# An antibody Fv against a Bacillaceae glutaredoxin family protein

A lysine on a helix near the C-terminus stood at the center of this site on a glutaredoxin family protein from Bacillaceae. Basic residues surrounded it, with a strand and loops alongside. Every structure and every gain, loss or tie described here was computed, not measured.

Target: MNKKKLVMYSKDQCHLCKKAKEAVQPLLEEFDLIFEEIDIYQDDELIERYSLMIPVVEYEGEMLLYGQVTKDSLRKRLLKQMPID

Starting Fv: VH: QVQLQQPGAELVMPGASVKLSCKASGYTSTKAFMHWVKQRPGEGLEWIGEIFPGVGYTNDNQKFKGKATLTVDKSSSTAYMQLSSLTSEDSAVYYCAREDDENYFNRDLYYWGQGTSVTVSS VL: DIQMTQSPSSLSASLGGKVTITCKASQDISYYLAWYQHKPGKGPRLLIHYANNLEPGIPSRFSGSGSGRDYSFSISNLEPVDIATYYCLQYLAGYTFGAGTKLELK

Here is the predicted structure of the unmutated complex.
């Protein structure tokens, strides 16, 4: 199976983005995910959409969290996205 | 609407265990977190822990590790909390609560049972 | 763990008056704070989420405000139905209730 992707919209010089990235790292292995970080200042459409919300974490096109992101809060949102066994 | 049904009372002996139930009815889902909350007489509310029925994930308040064990029976839509090694400090009302998983962020403890009053006899 | 300090522990107020309850978190919780009403014999009722968002069906005389570590909850035009114990809840990391504020009528 191809791994699913966790996307974080961020910028340089962002304290909350650094904290969010730290929260994401252990969950990548736990949920078998690929991580992609996107700098919103490289795209005018992304600035318009996300500039007041960063960091924004999305899974499969769905926003899970923005602003303050903790490992526990992100884990809970990822659990709700997973297939039921 | 989701409704959470709890027994009204339990009388138990010191040193024993009790298993409290919380049966969900109405719209029910294995993708909604269930929570347990304690309130001793004359005291405030205290979060015990949560369980995600879909995969059985639990997250417990450190204070209650070894005291409370959360489980779920998906076939009956019933959450359980077992309290072990009962003492008078465990005499309290115990609530179950469920998140509202459809409408908004920030409704983690939204639907509530009426509580079960546990009395540990002396 | 995030600690919540709720003040005062009890209040006496007159019908038609206004009361304010505060909660202070041990760290920045970025609006991840809710307010609950709890009456004897019933489960708690969510009034406000995300610091200042009033739940549907809750009268506008209830309000919340604050940011960072410091949050406030107010009831104006007090009615007898408002007699209850009120709790804040932080839900940024785990779940921590304030100690509660018991509201009584004078």

Numbering is sequential along each chain. That lysine, target K76, initially met heavy-chain F33, E50 and D108 and light-chain Y95. Each variant was made from the parent, the best design up to that point.

## The helix and its flanking loops

The first variant swapped heavy-chain F to R at position 52 and F to L at 105, plus light-chain D to L at 28 and Y to R at 32. These swaps were predicted to impair binding severely, and no reliable pose emerged. Heavy-chain F52 had rested on target L79 and K80, and F105 on target R77; the light-chain pair had only grazed the target. Arginine may have suited this basic surface poorly, but no swap was isolated.

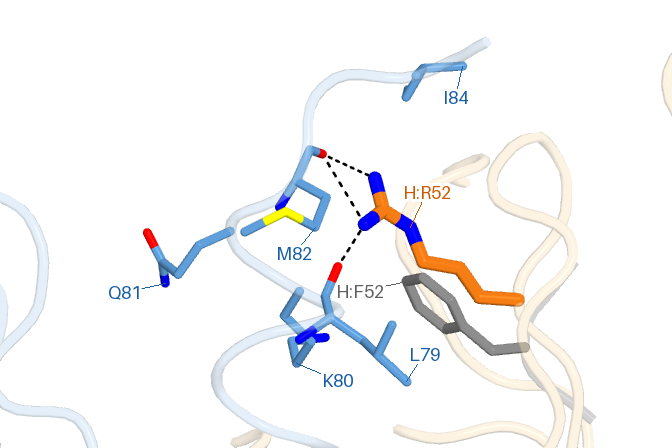
Heavy-chain F to R at position 52 near target L79 and K80, with the old side chain gray, the new one orange and target residues blue. In every panel, a dashed line is a polar contact in that particular model; only those that persist from model to model count as bonds in the text.

The next variant combined heavy-chain G to A at position 54 with light-chain S to D at 30, Y to H at 50 and L to R at 92. It was expected to bind more tightly and became the parent. Light-chain D30 traded serine's contacts with target Q68 for a salt bridge to target K19, while R92 kept only leucine's packing on target T70. The other new residues made glancing contacts. Heavy-chain F105 left target R77, and Y104 settled onto the target strand at L65 and Y66. Credit belonged to the set.

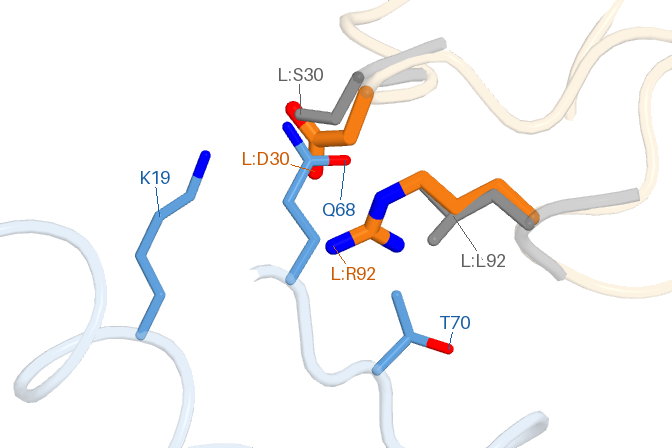
Light-chain L to R at position 92 and S to D at 30 near target K19, Q68 and T70, with the old binder overlaid on the new pose.

## Around the central lysine

The predicted effect of heavy-chain F to Y at position 33 was a large reduction in binding. Both rings packed on target K76 and K80, but the pose shifted and heavy-chain Y104 lost the strand. The added hydroxyl may have been hard to accommodate.

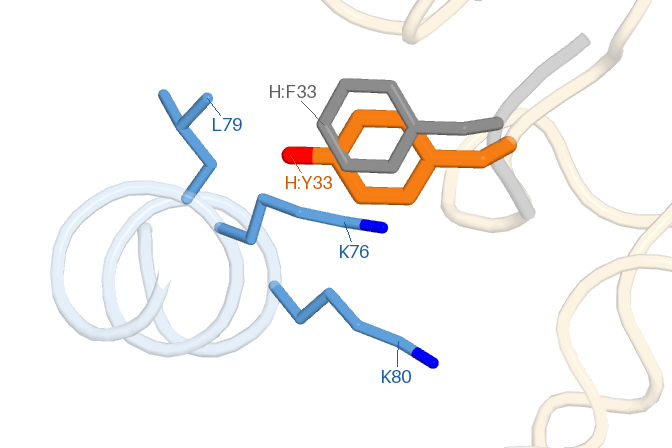
Heavy-chain F to Y at position 33 beside target K76, L79 and K80.

Swapped into the parent together, heavy-chain D to G at position 101 and light-chain Y to R at 95 sharply impaired modelled binding, leaving no trustworthy pose. The aspartate had only brushed target K80, whereas the tyrosine had hydrogen-bonded to target K76. Arginine beside that lysine could have been repulsive, though glycine may also have loosened its loop.

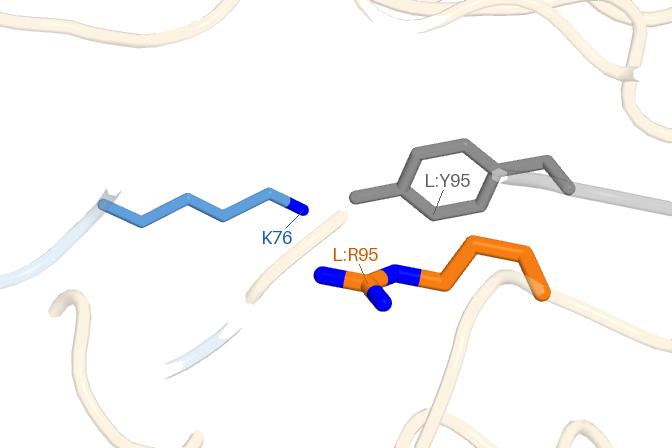
Light-chain Y to R at position 95 beside target K76.

The variant with light-chain Y to W at position 95 was expected to bind far less tightly than the parent. Tryptophan packed on target K76 in place of tyrosine's hydrogen bond, and heavy-chain F33 lost target K80. The larger ring may have crowded this spot.

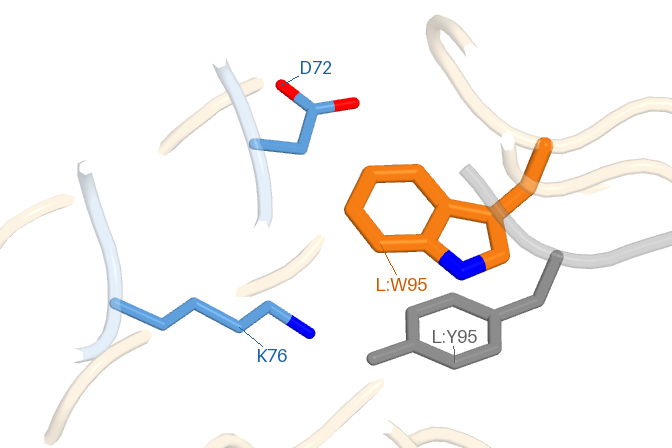
Light-chain Y to W at position 95 near target D72 and K76.

The combined effect of light-chain Y to K at position 31, Y to W at 32, R to S at 92 and Y to G at 95 was predicted to be roughly neutral, so the parent stayed. Light-chain K31 and G95 made no steady contact. W32 kept tyrosine's hydrogen bond to the target Q68 backbone and packed on target L65 and S73 instead of T70. The S92 backbone bonded to target T70, and light-chain D28 gained a salt bridge to target K19. These gains may have offset the lost bond to target K76, which evidently was not indispensable here.

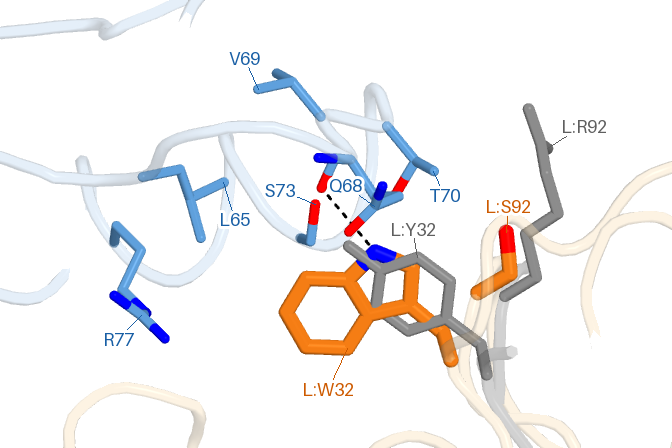
Light-chain Y to W at position 32 and R to S at 92 near target L65, Q68, T70 and S73.

## The helix end and the tail

Swapping heavy-chain K to N at position 31 greatly weakened predicted binding. Like lysine, asparagine packed on target I84 and hydrogen-bonded with target K80, though now through its own backbone. The pose moved, heavy-chain F33 lost target K80, and Y104 lost part of its hold on the strand. That rearrangement may have mattered more than the local change.

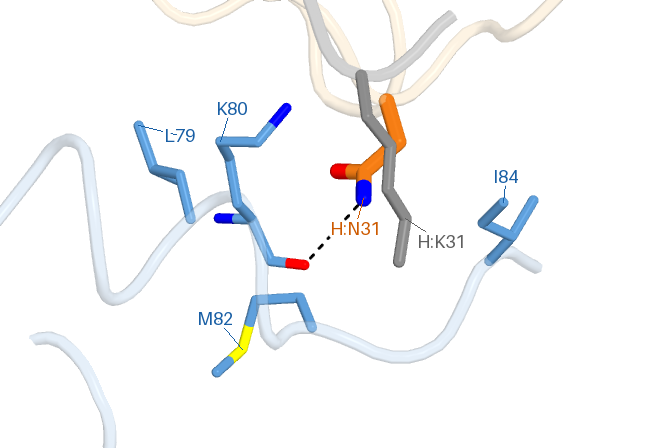
Heavy-chain K to N at position 31 near target K80, M82 and I84.

The variant with heavy-chain E to S at position 99 was expected to bind much more weakly, and it could not be placed reliably. Glutamate had formed a salt bridge with target K80. Serine, short and uncharged, presumably could not replace it.

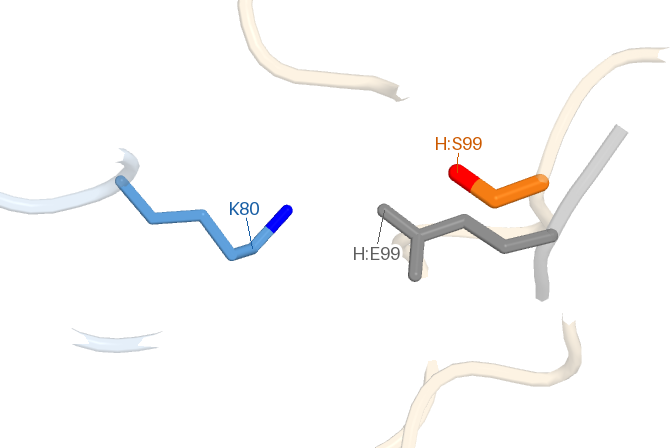
Heavy-chain E to S at position 99 beside target K80.

For heavy-chain K to D at position 31 with Y to W at 57, the computed effect was a steep reduction in binding, again without a dependable pose. The lysine had contacted target K80 and I84, and the tyrosine had lain on target R75 and L79. Either the charge reversal or the bulkier ring could have been responsible.

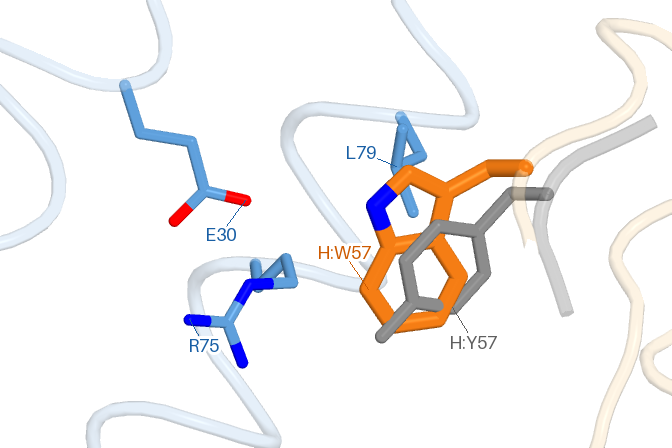
Heavy-chain Y to W at position 57 near target E30, R75 and L79.

## The strand and its adjoining loop

Swapped into the parent, light-chain Y to Q at position 32 badly impaired predicted binding. Tyrosine had packed on target T70 and bonded to the target Q68 backbone; glutamine held neither. Heavy-chain Y104 also left the strand, suggesting that the ring had helped support it.

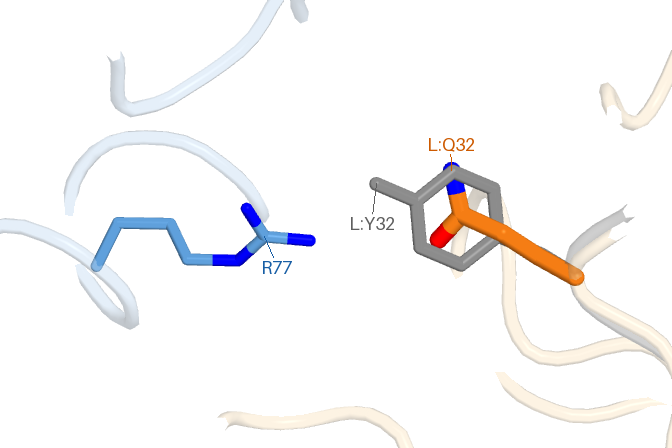
Light-chain Y to Q at position 32 near target R77, with the old binder overlaid on the new pose.

The variant with light-chain Y to G at position 32 was expected to bind less tightly than the parent. The same contacts vanished, including those of heavy-chain Y104 with the strand, and the pose shifted. Heavy-chain F105 regained target R77, but the contacts did not clearly explain why glycine cost less than glutamine.

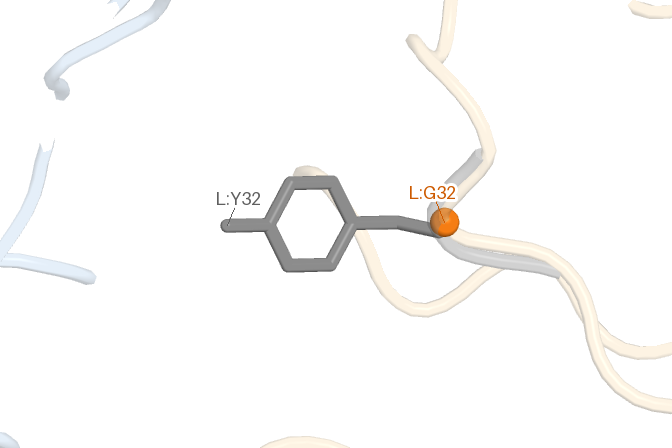
Light-chain Y to G at position 32, with the old binder overlaid on the new pose and no target residue near enough to draw.

The modelled effect of light-chain H to S at position 50 with R to L at 92 was a reduction in binding. Serine lost histidine's faint contact with target Q68, and leucine only skimmed target Q68 and T70, the latter of which arginine had packed against. Heavy-chain Y104 again came off the strand. Neither swap could be blamed alone.

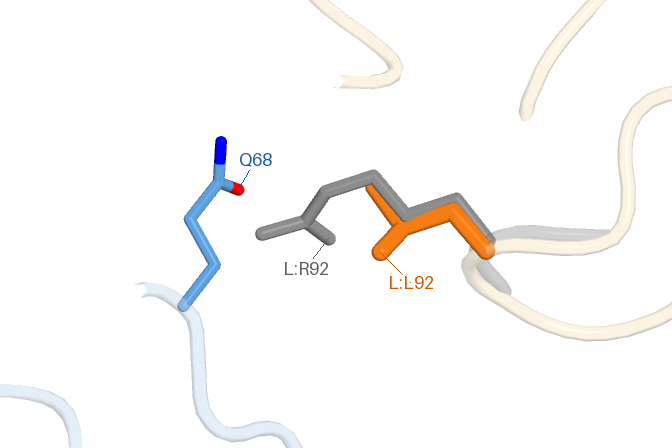
Light-chain R to L at position 92 near target Q68, with the old binder overlaid on the new pose.

Swapping light-chain Y to F at position 32 boosted predicted binding, and this variant became the parent. Phenylalanine gave up the hydrogen bond but packed on both target Q68 and T70. Light-chain H50 and the D30 backbone gained hydrogen bonds to target Q68. The ring, rather than its hydroxyl, appeared to be what this position needed.

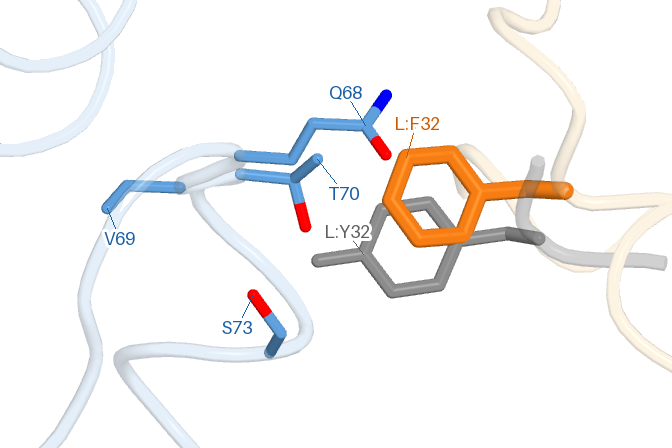
Light-chain Y to F at position 32 beside target Q68, V69, T70 and S73.

## The heavy-chain loops along the helix

Another variant carried heavy-chain Y to S at position 104 and N to L at 106, with light-chain R to L at 92 and Y to R at 95. It was expected to bind far less tightly than the parent. Heavy-chain S104 bonded to target K80 but lost tyrosine's contacts with target L65, Y66 and R77, while L106 made no steady contact. Light-chain L92 still packed on target T70; R95 paired with target D72 but sat near the like charge of target K76. Both the missing ring and the repulsion plausibly contributed.

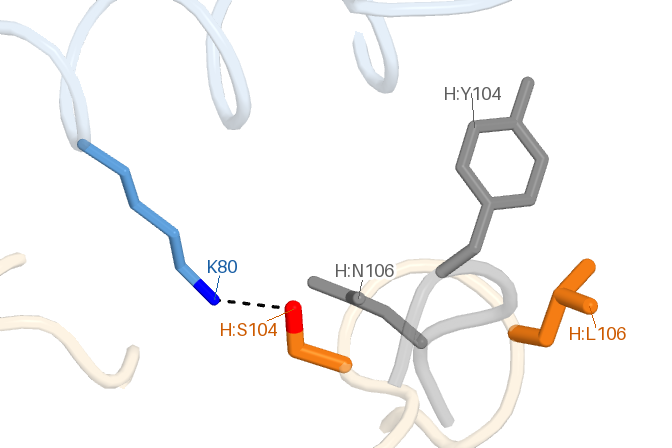
Heavy-chain Y to S at position 104 and N to L at 106 near target K80, with the old binder overlaid on the new pose.

The predicted effect of heavy-chain K to Y at position 31 with F to Y at 52 was an improvement, making this the new parent. Heavy-chain Y31 kept the packing on target I84 but lost lysine's bond to the target K80 backbone, and Y52 covered target L79 and K80 as before. Heavy-chain A54 gained a backbone-to-backbone hydrogen bond with target D85, and D101 a salt bridge to target K80. The benefit may have come through these neighbors, though the swaps were not separated.

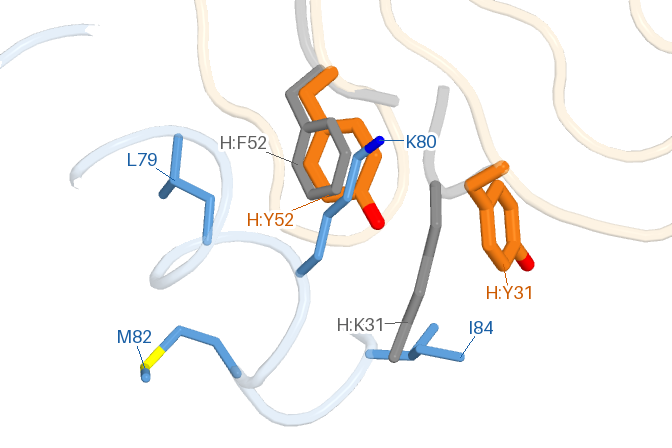
Heavy-chain F to Y at position 52 and K to Y at 31 near target L79, K80, M82 and I84.

Swapped into that parent, heavy-chain D to W at position 101 impaired computed binding. Tryptophan packed on target K76, R77 and K80 but gave up the salt bridge. Heavy-chain Y104 slid toward target M63 and L64, losing target L65 and its hydrogen bonds to Y66 and R77. The extra packing apparently did not cover those losses.

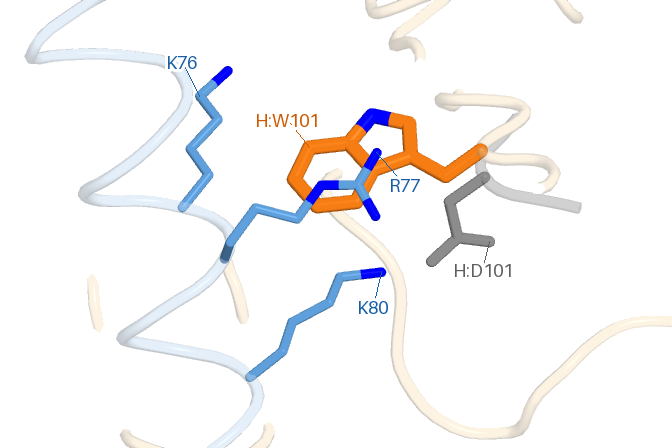
Heavy-chain D to W at position 101 beside target K76, R77 and K80.

## What the target asked of a binder

The best design carried heavy-chain Y31, Y52 and A54 and light-chain D30, F32, H50 and R92. It was predicted to bind far better than the starting Fv, with a confidently modelled interface.

Final Fv: VH: QVQLQQPGAELVMPGASVKLSCKASGYTSTYAFMHWVKQRPGEGLEWIGEIYPAVGYTNDNQKFKGKATLTVDKSSSTAYMQLSSLTSEDSAVYYCAREDDENYFNRDLYYWGQGTSVTVSS VL: DIQMTQSPSSLSASLGGKVTITCKASQDIDYFLAWYQHKPGKGPRLLIHHANNLEPGIPSRFSGSGSGRDYSFSISNLEPVDIATYYCLQYRAGYTFGAGTKLELK

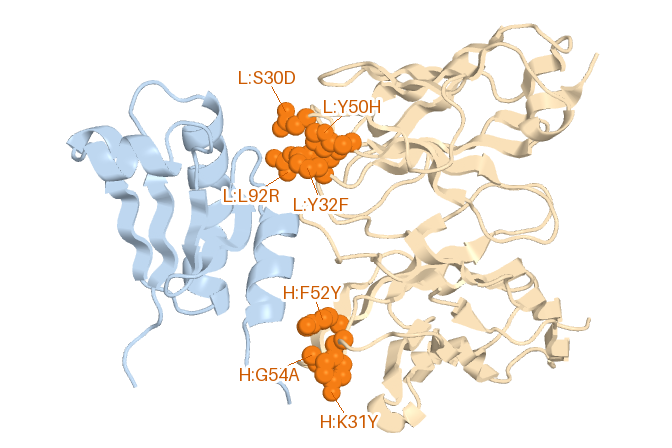
The final complex, with the target pale blue, the binder pale orange and side chains that differ from the start as orange spheres.

The predictions favored acidic partners for the target's lysines: heavy-chain E50 and D108 for K76, heavy-chain E99 and D101 for K80, and light-chain D30 for K19. They also favored aromatic rings, with heavy-chain F33, Y52 and Y57 along the helix, heavy-chain Y31 on target I84, and light-chain F32 on target Q68 and T70. Heavy-chain Y104 on target L65 and Y66 looked especially important, since its hold loosened in many weaker variants.

The predictions argued against removing the acids facing target K80, adding a hydroxyl at heavy-chain 33, shortening heavy-chain 31 to asparagine, or losing the ring at light-chain 32. At light-chain 95, beside target K76, they favored tyrosine over tryptophan and, less certainly, over arginine.